Editing a nanobody against the THUMP domain of an rRNA methyltransferase

The target was the THUMP domain of ribosomal RNA large subunit methyltransferase K/L from Aeromonas salmonicida: IGYKACLWSRFASRIVLVLSEFQMNDDLDLYLGAHTIPWEEHFSGTSTIAVDFTGTNPAIRNTQYGALKIKDAIVDRFTKRGHVRPDVDKKAPDIRIMAHLGKGKANITLDL

The starting binder was a nanobody of 120 residues: QVQLVESGGGLVQPGGSLRLSCAASGFSDSNSFMTWVRQAPGKGPEWIAVIRPNGNIFRTDSTKGRFTISRDNAKNTLYLQMTSLKPEDTALYYCAKDYYTHYGYEPDYRGPGTQVTVSS

Predicted starting complex, target first:
Amino acid sequence: IGYKACLWSRFASRIVLVLSEFQMNDDLDLYLGAHTIPWEEHFSGTSTIAVDFTGTNPAIRNTQYGALKIKDAIVDRFTKRGHVRPDVDKKAPDIRIMAHLGKGKANITLDL
Amino acid sequence: QVQLVESGGGLVQPGGSLRLSCAASGFSDSNSFMTWVRQAPGKGPEWIAVIRPNGNIFRTDSTKGRFTISRDNAKNTLYLQMTSLKPEDTALYYCAKDYYTHYGYEPDYRGPGTQVTVSS
Repeated sequence: IGYKACLWSRFASRIVLVLSEFQMNDDLDLYLGAHTIPWEEHFSGTSTIAVDFTGTNPAIRNTQYGALKIKDAIVDRFTKRGHVRPDVDKKAPDIRIMAHLGKGKANITLDL
Repeated sequence: QVQLVESGGGLVQPGGSLRLSCAASGFSDSNSFMTWVRQAPGKGPEWIAVIRPNGNIFRTDSTKGRFTISRDNAKNTLYLQMTSLKPEDTALYYCAKDYYTHYGYEPDYRGPGTQVTVSS
């Protein structure tokens, strides 16, 4: 595979898992893109999660709203597949999801 | 009246290809999207791919890029091109017309489906 860890000789680099990047225009696109990620293959529904969301666009002017949409997509995916759904723990989550919205795209990464 | 009729399924050998079609009638898609869903015996339904009116496409990772959704608006027809088929792709495949409700998937209409069977 062509992925490489990026390490700087002067600084420690953090390696995160890029889960998905997709075109999106509105909040439904954000939900759909996040919902198609196989979250259950990356962590258990017994894990706690937190979603950090950055960036805005005309349809998503509030980063907390963006974070909520991603959280809903994760929860819905676990629930519809009959799994225990993850709970949110903003202070000390087992799993941190990072999302960035820019240039008409959403980029979703996992920091373990 | 809204109708969705799938076709193109059948028996195919592993490694083969099929193109599924979904002929749609009787609706405007201004707030809806079109989805391919499959259901294997003993399993729950699985979203395969969705295409929105704005042209954005979202696909499940589980098919590893082997399936491609497309749409011909002039024919009001949705397609699923399947390649490199495997026995685990055996399922009933159906299309669905959805609209967003309460952060979840809830189809307005679905077709009766077309059976895809991948076997030697």

Residues are numbered sequentially along each chain, not by an antibody scheme. All structures and binding outcomes here were computed by a model, and none was measured in the laboratory.

The site centred on a target helix that offered the acidic Asp29, with Asp26 in the preceding loop, beside the hydrophobic Leu28 and Leu32. The nanobody met this surface mainly with its second complementarity-determining region (CDR2), through Arg52, Asn54, Asn56 and Phe58. Its Phe33 in CDR1 and Tyr100 in CDR3 lay against target Leu28, while its Tyr105 reached target Lys80. From the framework, Trp47 and Asp61 touched target Thr36 and Pro38, respectively. Each step edited the best nanobody so far, called the incumbent, and was judged against it.

Step 1 changed Tyr103 to His in CDR3, where the tyrosine only grazed target Asp76. The edit was predicted to impair binding and was dropped. The model could not place the variant with confidence, and so faint an original contact did not explain the loss.

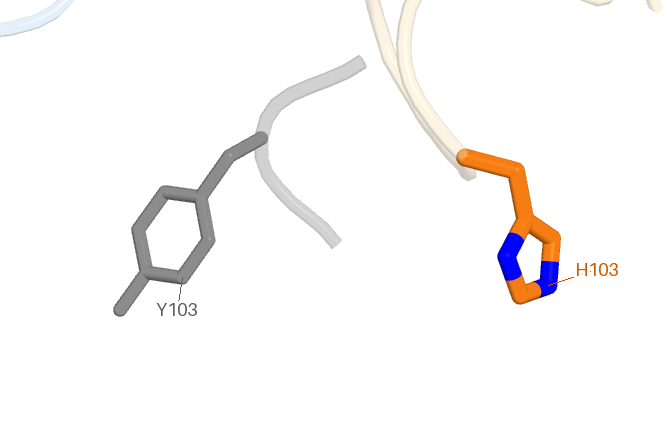
Tyr103 to His, with the old binder laid onto the new pose, the old side chain gray and the new one orange; target residues, blue in these close-ups, are too distant to appear here. In every panel, a dashed line is a polar contact in that particular model; a bond that most other predictions lack is treated as absent in the text.

Step 2 changed Arg52 to Tyr in CDR2. The arginine formed salt bridges with target Asp26 and Asp29 and lay along target Leu28 and Leu32. Predicted binding was greatly reduced, and the incumbent stayed. No reliable pose emerged, but the chemistry suggested a cause. Arginine carries a positive tip on a hydrocarbon stem, which suits acids set beside leucines, whereas tyrosine offers hydrophobic surface without the charge.

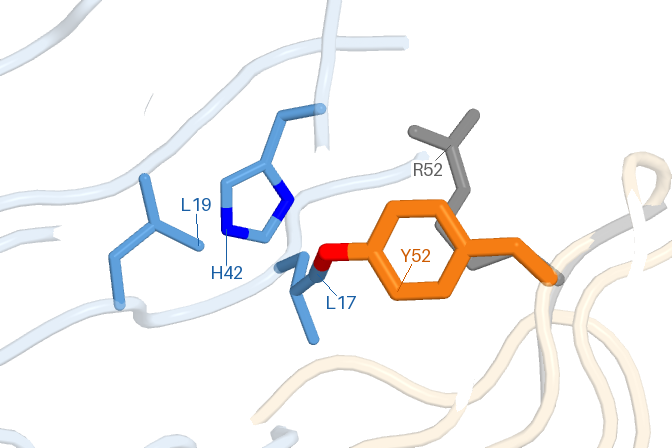
Arg52 to Tyr, with the old binder laid onto the new pose and target Leu17, Leu19 and His42 drawn.

Step 3 changed Arg52 to Thr, replacing the same partner of target Asp26 and Asp29 with a small polar residue. By the model, this variant was far less likely to bind, and it was discarded. Its placement was also uncertain. A large and a small neutral residue had now fared alike, which pointed to the lost charge pairing more than to crowding.

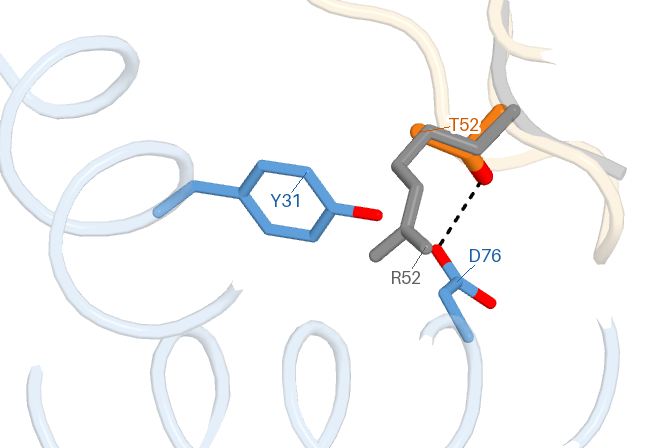
Arg52 to Thr, with the old binder laid onto the new pose and target Tyr31 and Asp76 drawn.

Step 4 combined Asn56 to Lys in CDR2 with Tyr103 to Ser. The asparagine hydrogen-bonded to target Asn25 and Asp29, and the tyrosine brushed target Asp76. The pair was predicted to impair binding severely and was not kept. There was no trustworthy pose to inspect. Lysine might seem suited to an acidic patch, yet it cannot copy the geometry of a short amide; even so, the loss could not be assigned to either edit alone.

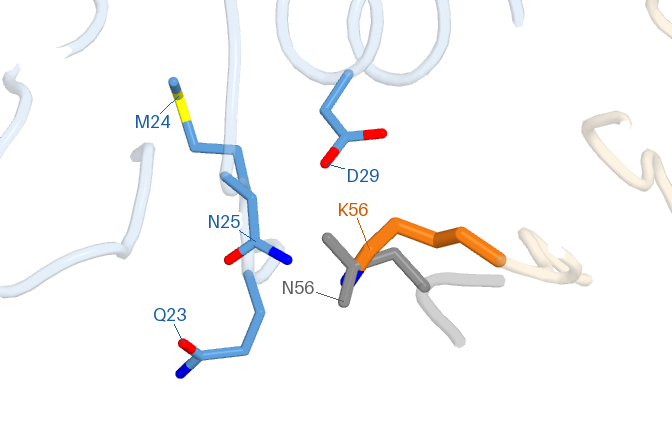
Asn56 to Lys, with target Gln23, Met24, Asn25 and Asp29.

Step 5 changed Tyr103 to Val and Gly104 to Tyr, CDR3 positions that lightly touched target Asp76 and Lys80, respectively. Predicted binding was essentially unchanged, so the incumbent remained. Neither new side chain held a contact, although binder Thr101 gained a backbone hydrogen bond to target Lys80, and binder His102 settled against target Tyr31 and Asp76. The loop apparently adjusted without net benefit.

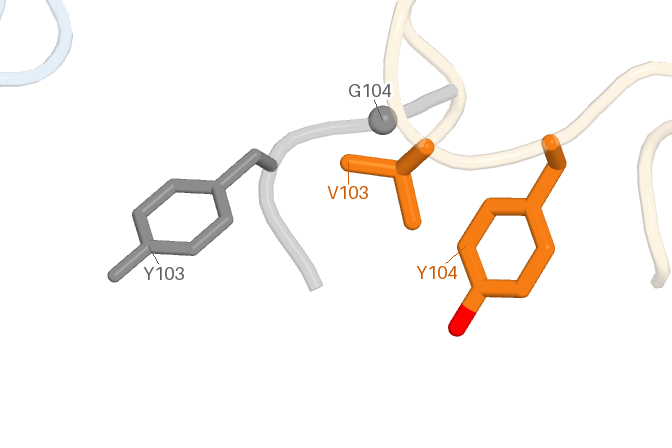
Tyr103 to Val and Gly104 to Tyr, with the old binder laid onto the new pose.

Step 6 changed Tyr103 to Arg, putting a positive charge where the ring had skimmed target Asp76. The model found the variant about as likely to bind, and it was not adopted. The arginine made salt bridges with target Asp72 and Asp76 but came close to the like charge of target Lys71. Elsewhere, framework contacts with target Arg77 and Arg81 appeared, while binder Asn54 lost target Asp29 and binder Phe58 lost target Phe22. The gains and costs may have cancelled, so new salt bridges alone did not make a better design.

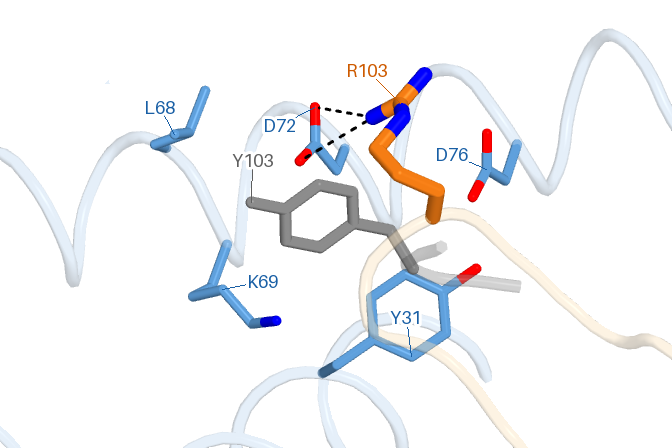
Tyr103 to Arg, with target Tyr31, Leu68, Lys69, Asp72 and Asp76.

Step 7 changed Asp108 to Gln at a CDR3 position with no stable target contact. Predicted binding improved slightly, and the variant became the incumbent. The glutamine did not engage the target either, and binder Asp61 lost its contact with target Pro38. Removing a negative charge might have eased the approach to an acidic site, but the contacts offered no explanation.

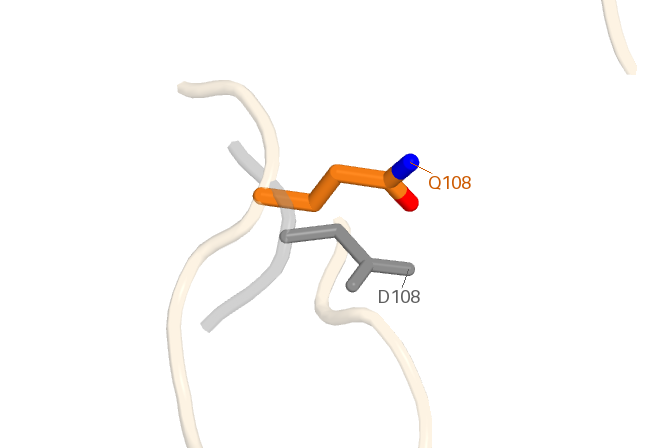
Asp108 to Gln, with no target residue near enough to draw.

Step 8 changed Asn31 to Arg in CDR1, where the asparagine had no lasting partner on the target. The edit left predicted binding about the same and was set aside. The arginine found no partner either, suggesting that added positive charge was not useful in itself.

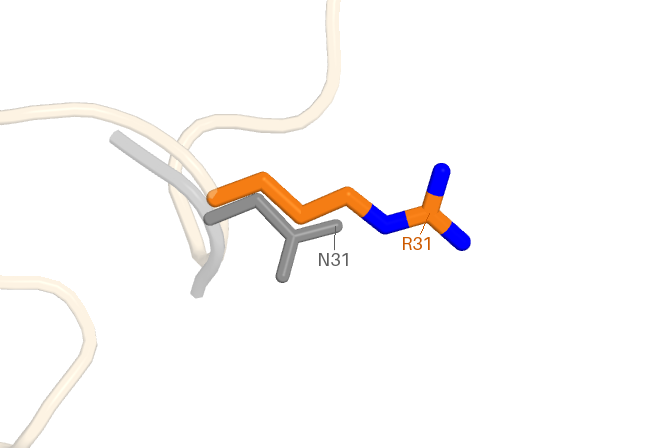
Asn31 to Arg, with no target residue in range.

Step 9 paired Arg52 to Met with Phe58 to His. The arginine bridged target Asp26 and Asp29, and the phenylalanine covered target Phe22, Asp29, Leu32 and Gly33. Predicted binding fell sharply, and the incumbent stood. The model settled on no dependable pose. Methionine keeps a long stem without the charge, and histidine is a smaller, more polar ring than phenylalanine, so either edit could have contributed.

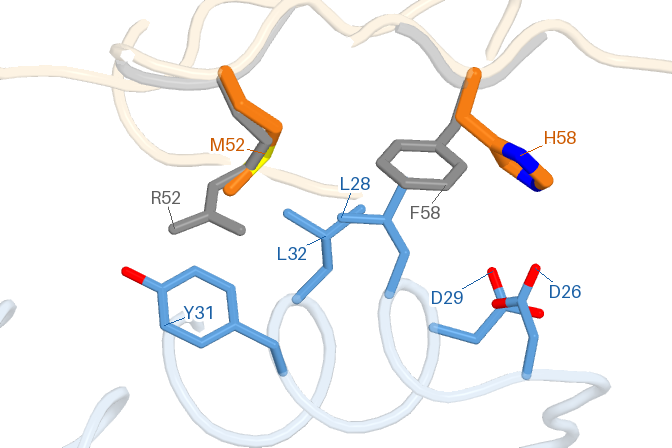
Arg52 to Met and Phe58 to His, with the old binder laid onto the new pose and target Asp26, Leu28, Asp29, Tyr31 and Leu32 drawn.

Step 10 changed His102 to Lys in CDR3, where the histidine just reached target Lys69. There was no appreciable change in predicted binding, and the edit was not kept. The lysine made no persistent contact, while binder Trp47 gained packing and a hydrogen bond with target His35. The histidine's marginal contact had probably contributed little.

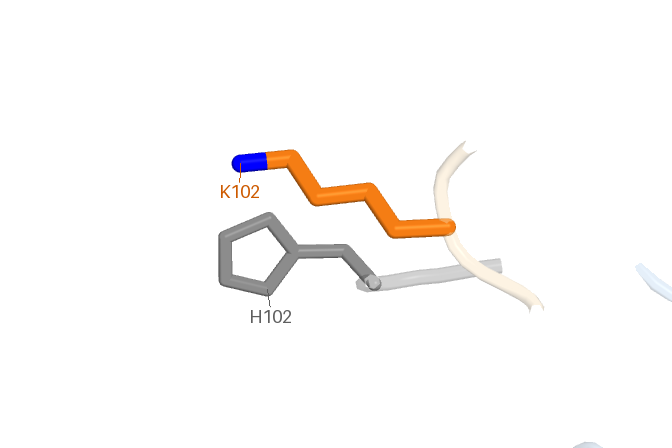
His102 to Lys, with no target residue close enough to show.

Step 11 repeated Tyr103 to His, now in the incumbent carrying Gln108, where the tyrosine rested against target Tyr31. Once again the variant was less likely to bind, by the model, and was dropped. The histidine only grazed target Asp76. Binder Trp47 and Val50 gained contacts, but binder Phe33, Asn54 and Phe58 lost theirs with target Leu32, Asp29 and Phe22, respectively. Since arginine had been tolerated here, as had valine in a pair, the cost seemed to come from introducing histidine more than from losing tyrosine.

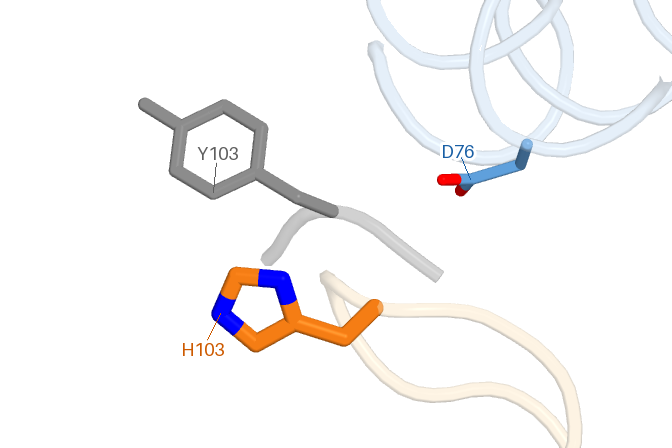
Tyr103 to His, with the old binder laid onto the new pose and target Asp76 drawn.

Step 12 combined Pro53 to Val in CDR2 with Tyr99 to Arg in CDR3. Neither original residue touched the target consistently. Together the edits were predicted to improve binding, and both entered the incumbent. The new residues also lacked stable contacts, but the pose shifted. In the framework, the Pro45 backbone hydrogen-bonded to target Arg81, Glu46 leaned on that same arginine, and Trp47 moved from target Thr36 to Leu32. Hydrogen bonds from binder Asn54 to target Asp29 and from binder Asn56 to target Asn25 were lost. Altered loop shapes may have let the framework sit closer, though neither edit could be credited separately.

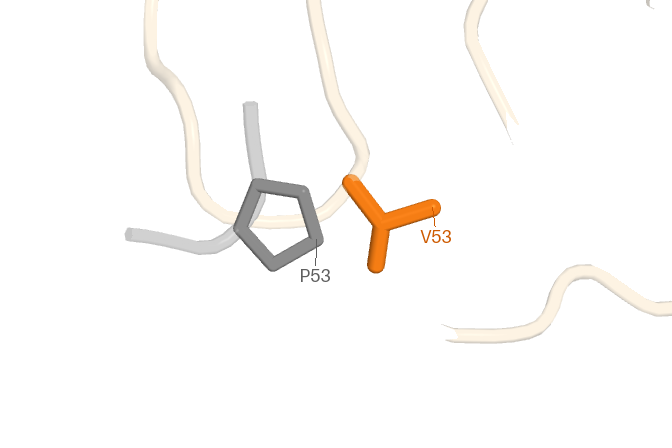
Pro53 to Val, with no target residue near enough to draw.

Step 13 changed Thr101 to Asp in CDR3, where the threonine made glancing contact with target Lys69. The model judged the variant far less likely to bind, and it was discarded. The aspartate formed no lasting pair with that lysine, and the pose moved. Binder Asp98 gained a salt bridge to target Lys80, but binder Phe33, Val50 and Glu46 came away from target Leu28, Leu32 and Arg81, respectively. The loss of packing on the leucines plausibly outweighed the new charge pair.

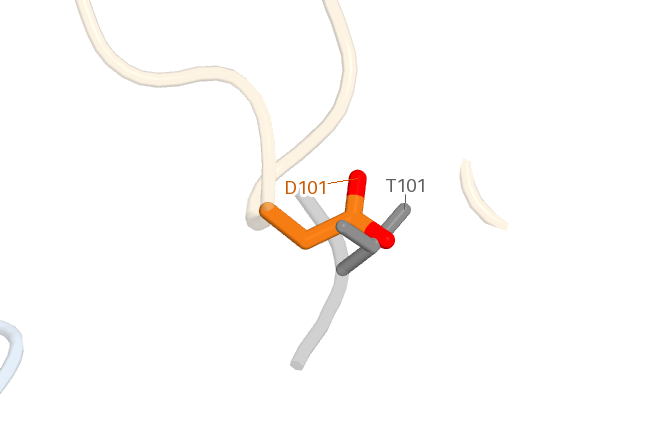
Thr101 to Asp, with the old binder laid onto the new pose.

Step 14 tried Arg52 to Thr in the current incumbent, whose arginine still paired with target Asp26 and Asp29 and lay on target Leu28 and Leu32. Predicted binding was reduced, though less steeply than in step 3, and the arginine stayed. The threonine scarcely reached target Asp29 and Leu32, apparently too short to fill the space and unable to form salt bridges. Framework contacts rearranged around target Arg77 and Arg81 and may have cushioned the loss.

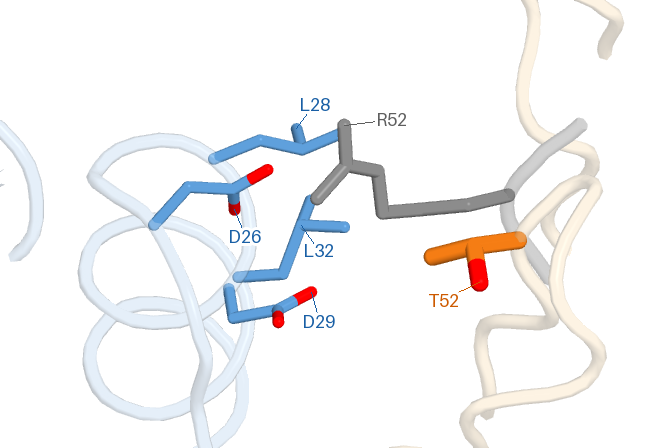
Arg52 to Thr, with target Asp26, Leu28, Asp29 and Leu32.

Step 15 changed Tyr100 to Val in CDR3. The tyrosine pressed against target Leu28, Tyr31 and Lys69 and hydrogen-bonded to target Lys69 and Asp72. This edit was predicted to impair binding and was not retained. Valine kept the contacts with target Leu28 and Tyr31 but lost the polar ones, and binder Phe33 and Trp47 slipped off target Leu28 and Leu32, respectively. The position seemed to need the reach and hydroxyl of tyrosine as well as its hydrophobic surface.

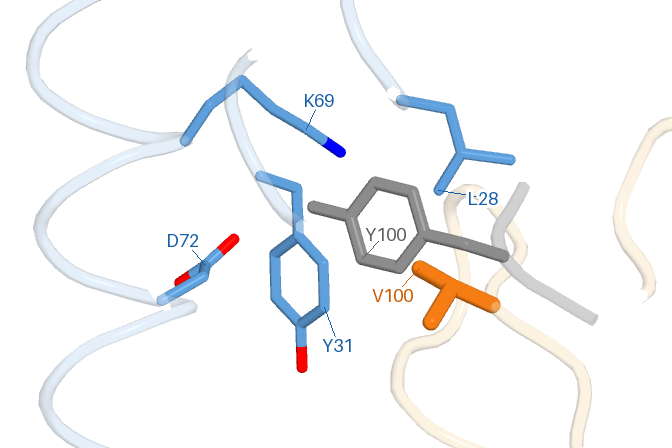
Tyr100 to Val, with target Leu28, Tyr31, Lys69 and Asp72.

Step 16 changed Asn56 to Gln, lengthening the side chain that hydrogen-bonded to target Asp29. Predicted binding held roughly level, and the incumbent was kept. The glutamine instead lay against target Gln23 and bonded to its backbone, while binder His102 gained a hydrogen bond to target Tyr65. The longer amide probably traded its old contact for a comparable one.

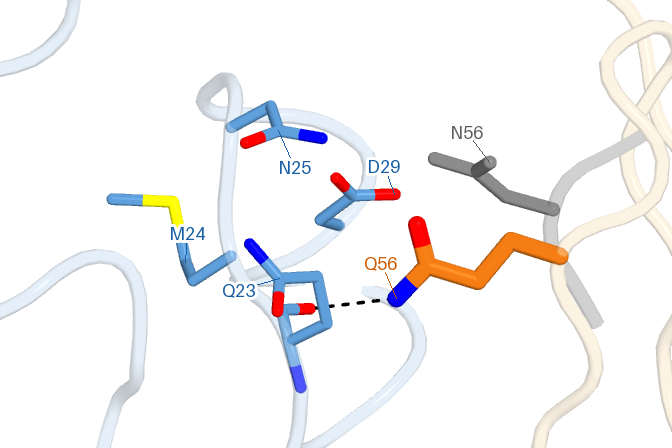
Asn56 to Gln, with target Gln23, Met24, Asn25 and Asp29.

Step 17 changed Thr101 to Gln, a neutral replacement for the residue that brushed target Lys69. By the model, the variant was slightly less likely to bind, and it was set aside. The glutamine held no contact, and the pose shifted so that the contact changes of step 12 were reversed, including the framework's hold on target Arg81. Both replacements of this threonine had moved the binder, suggesting that it helped set the pose, with an acid much more disruptive than an amide.

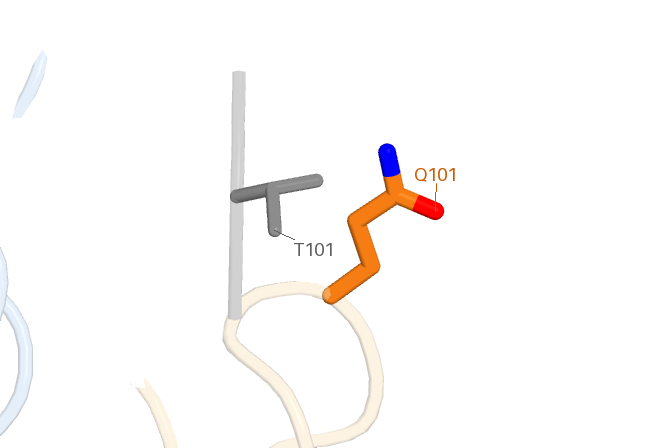
Thr101 to Gln, with the old binder laid onto the new pose.

Step 18 changed Ile57 to Thr in CDR2. The isoleucine sat between binder Asn56 and Phe58 but had no steady contact of its own with the target. Predicted binding improved, and this variant became the incumbent. The threonine likewise stayed off the target, while binder Trp47 gained a backbone hydrogen bond to target Arg77. Threonine keeps isoleucine's branched shape and is more polar, so it may have subtly adjusted its neighbours, but any such effect was indirect.

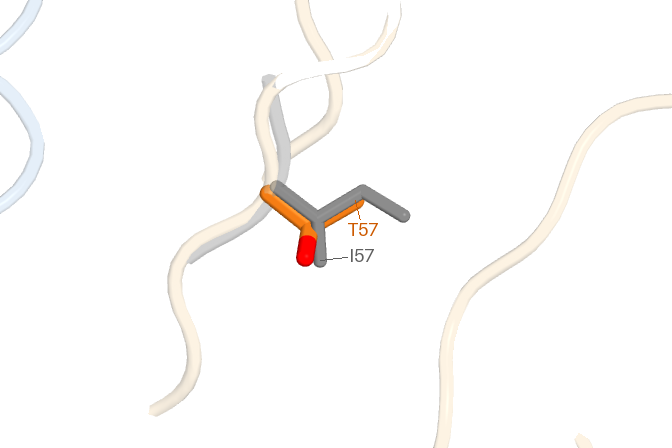
Ile57 to Thr, with no target residue in range.

Step 19 applied Arg52 to Thr to this new incumbent, in which the arginine again bridged target Asp26 and Asp29 and covered the adjacent leucines. The edit reduced predicted binding and was dropped. The threonine made only faint contact with target Leu28, Asp29 and Leu32, and binder Tyr105 left target Lys80. Gains elsewhere had apparently not made the long, charged side chain dispensable.

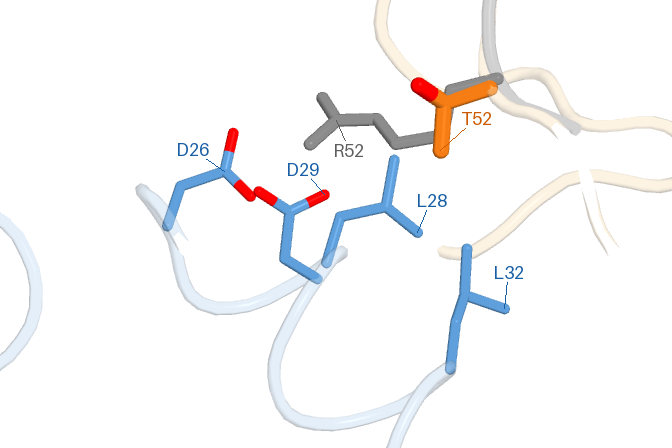
Arg52 to Thr, shown with target Asp26, Leu28, Asp29 and Leu32.

The best design overall was the incumbent from step 18, carrying Pro53 to Val, Ile57 to Thr, Tyr99 to Arg and Asp108 to Gln: QVQLVESGGGLVQPGGSLRLSCAASGFSDSNSFMTWVRQAPGKGPEWIAVIRVNGNTFRTDSTKGRFTISRDNAKNTLYLQMTSLKPEDTALYYCAKDRYTHYGYEPQYRGPGTQVTVSS

By the model, it was far more likely to bind than the starting nanobody, although its interface was predicted with only moderate confidence. None of the retained edits made a steady target contact itself.

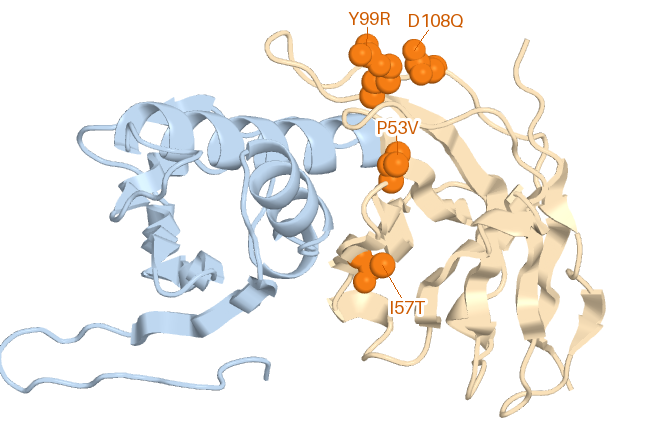
The whole final complex, with the target pale blue, the binder pale orange and the side chains that differ from the start as orange spheres.

For this target, the predictions most clearly favored a long, positive side chain at binder position 52, where arginine paired with target Asp26 and Asp29 while lying across target Leu28 and Leu32. Aromatic and aliphatic binder residues surrounded those leucines: Phe33, Trp47, Val50, Phe58 and Tyr100. Of these, only Tyr100 was edited alone, and its ring and hydroxyl, reaching target Lys69, were preferred to valine. Either amide served at binder position 56. The favored pose also brought framework residues Gly44 to Trp47 against target Arg77, Lys80 and Arg81, with the acidic Glu46 forming salt bridges to the arginines.

The predictions disfavored neutral replacements for binder Arg52, valine at 100, histidine at 103, and aspartate or, mildly, glutamine at 101. New positive charges at binder positions 31, 102 and 103 brought no benefit. They favored preserving the residues that gripped the target's acids and leucines while varying nearby loop positions that did not themselves contact the target.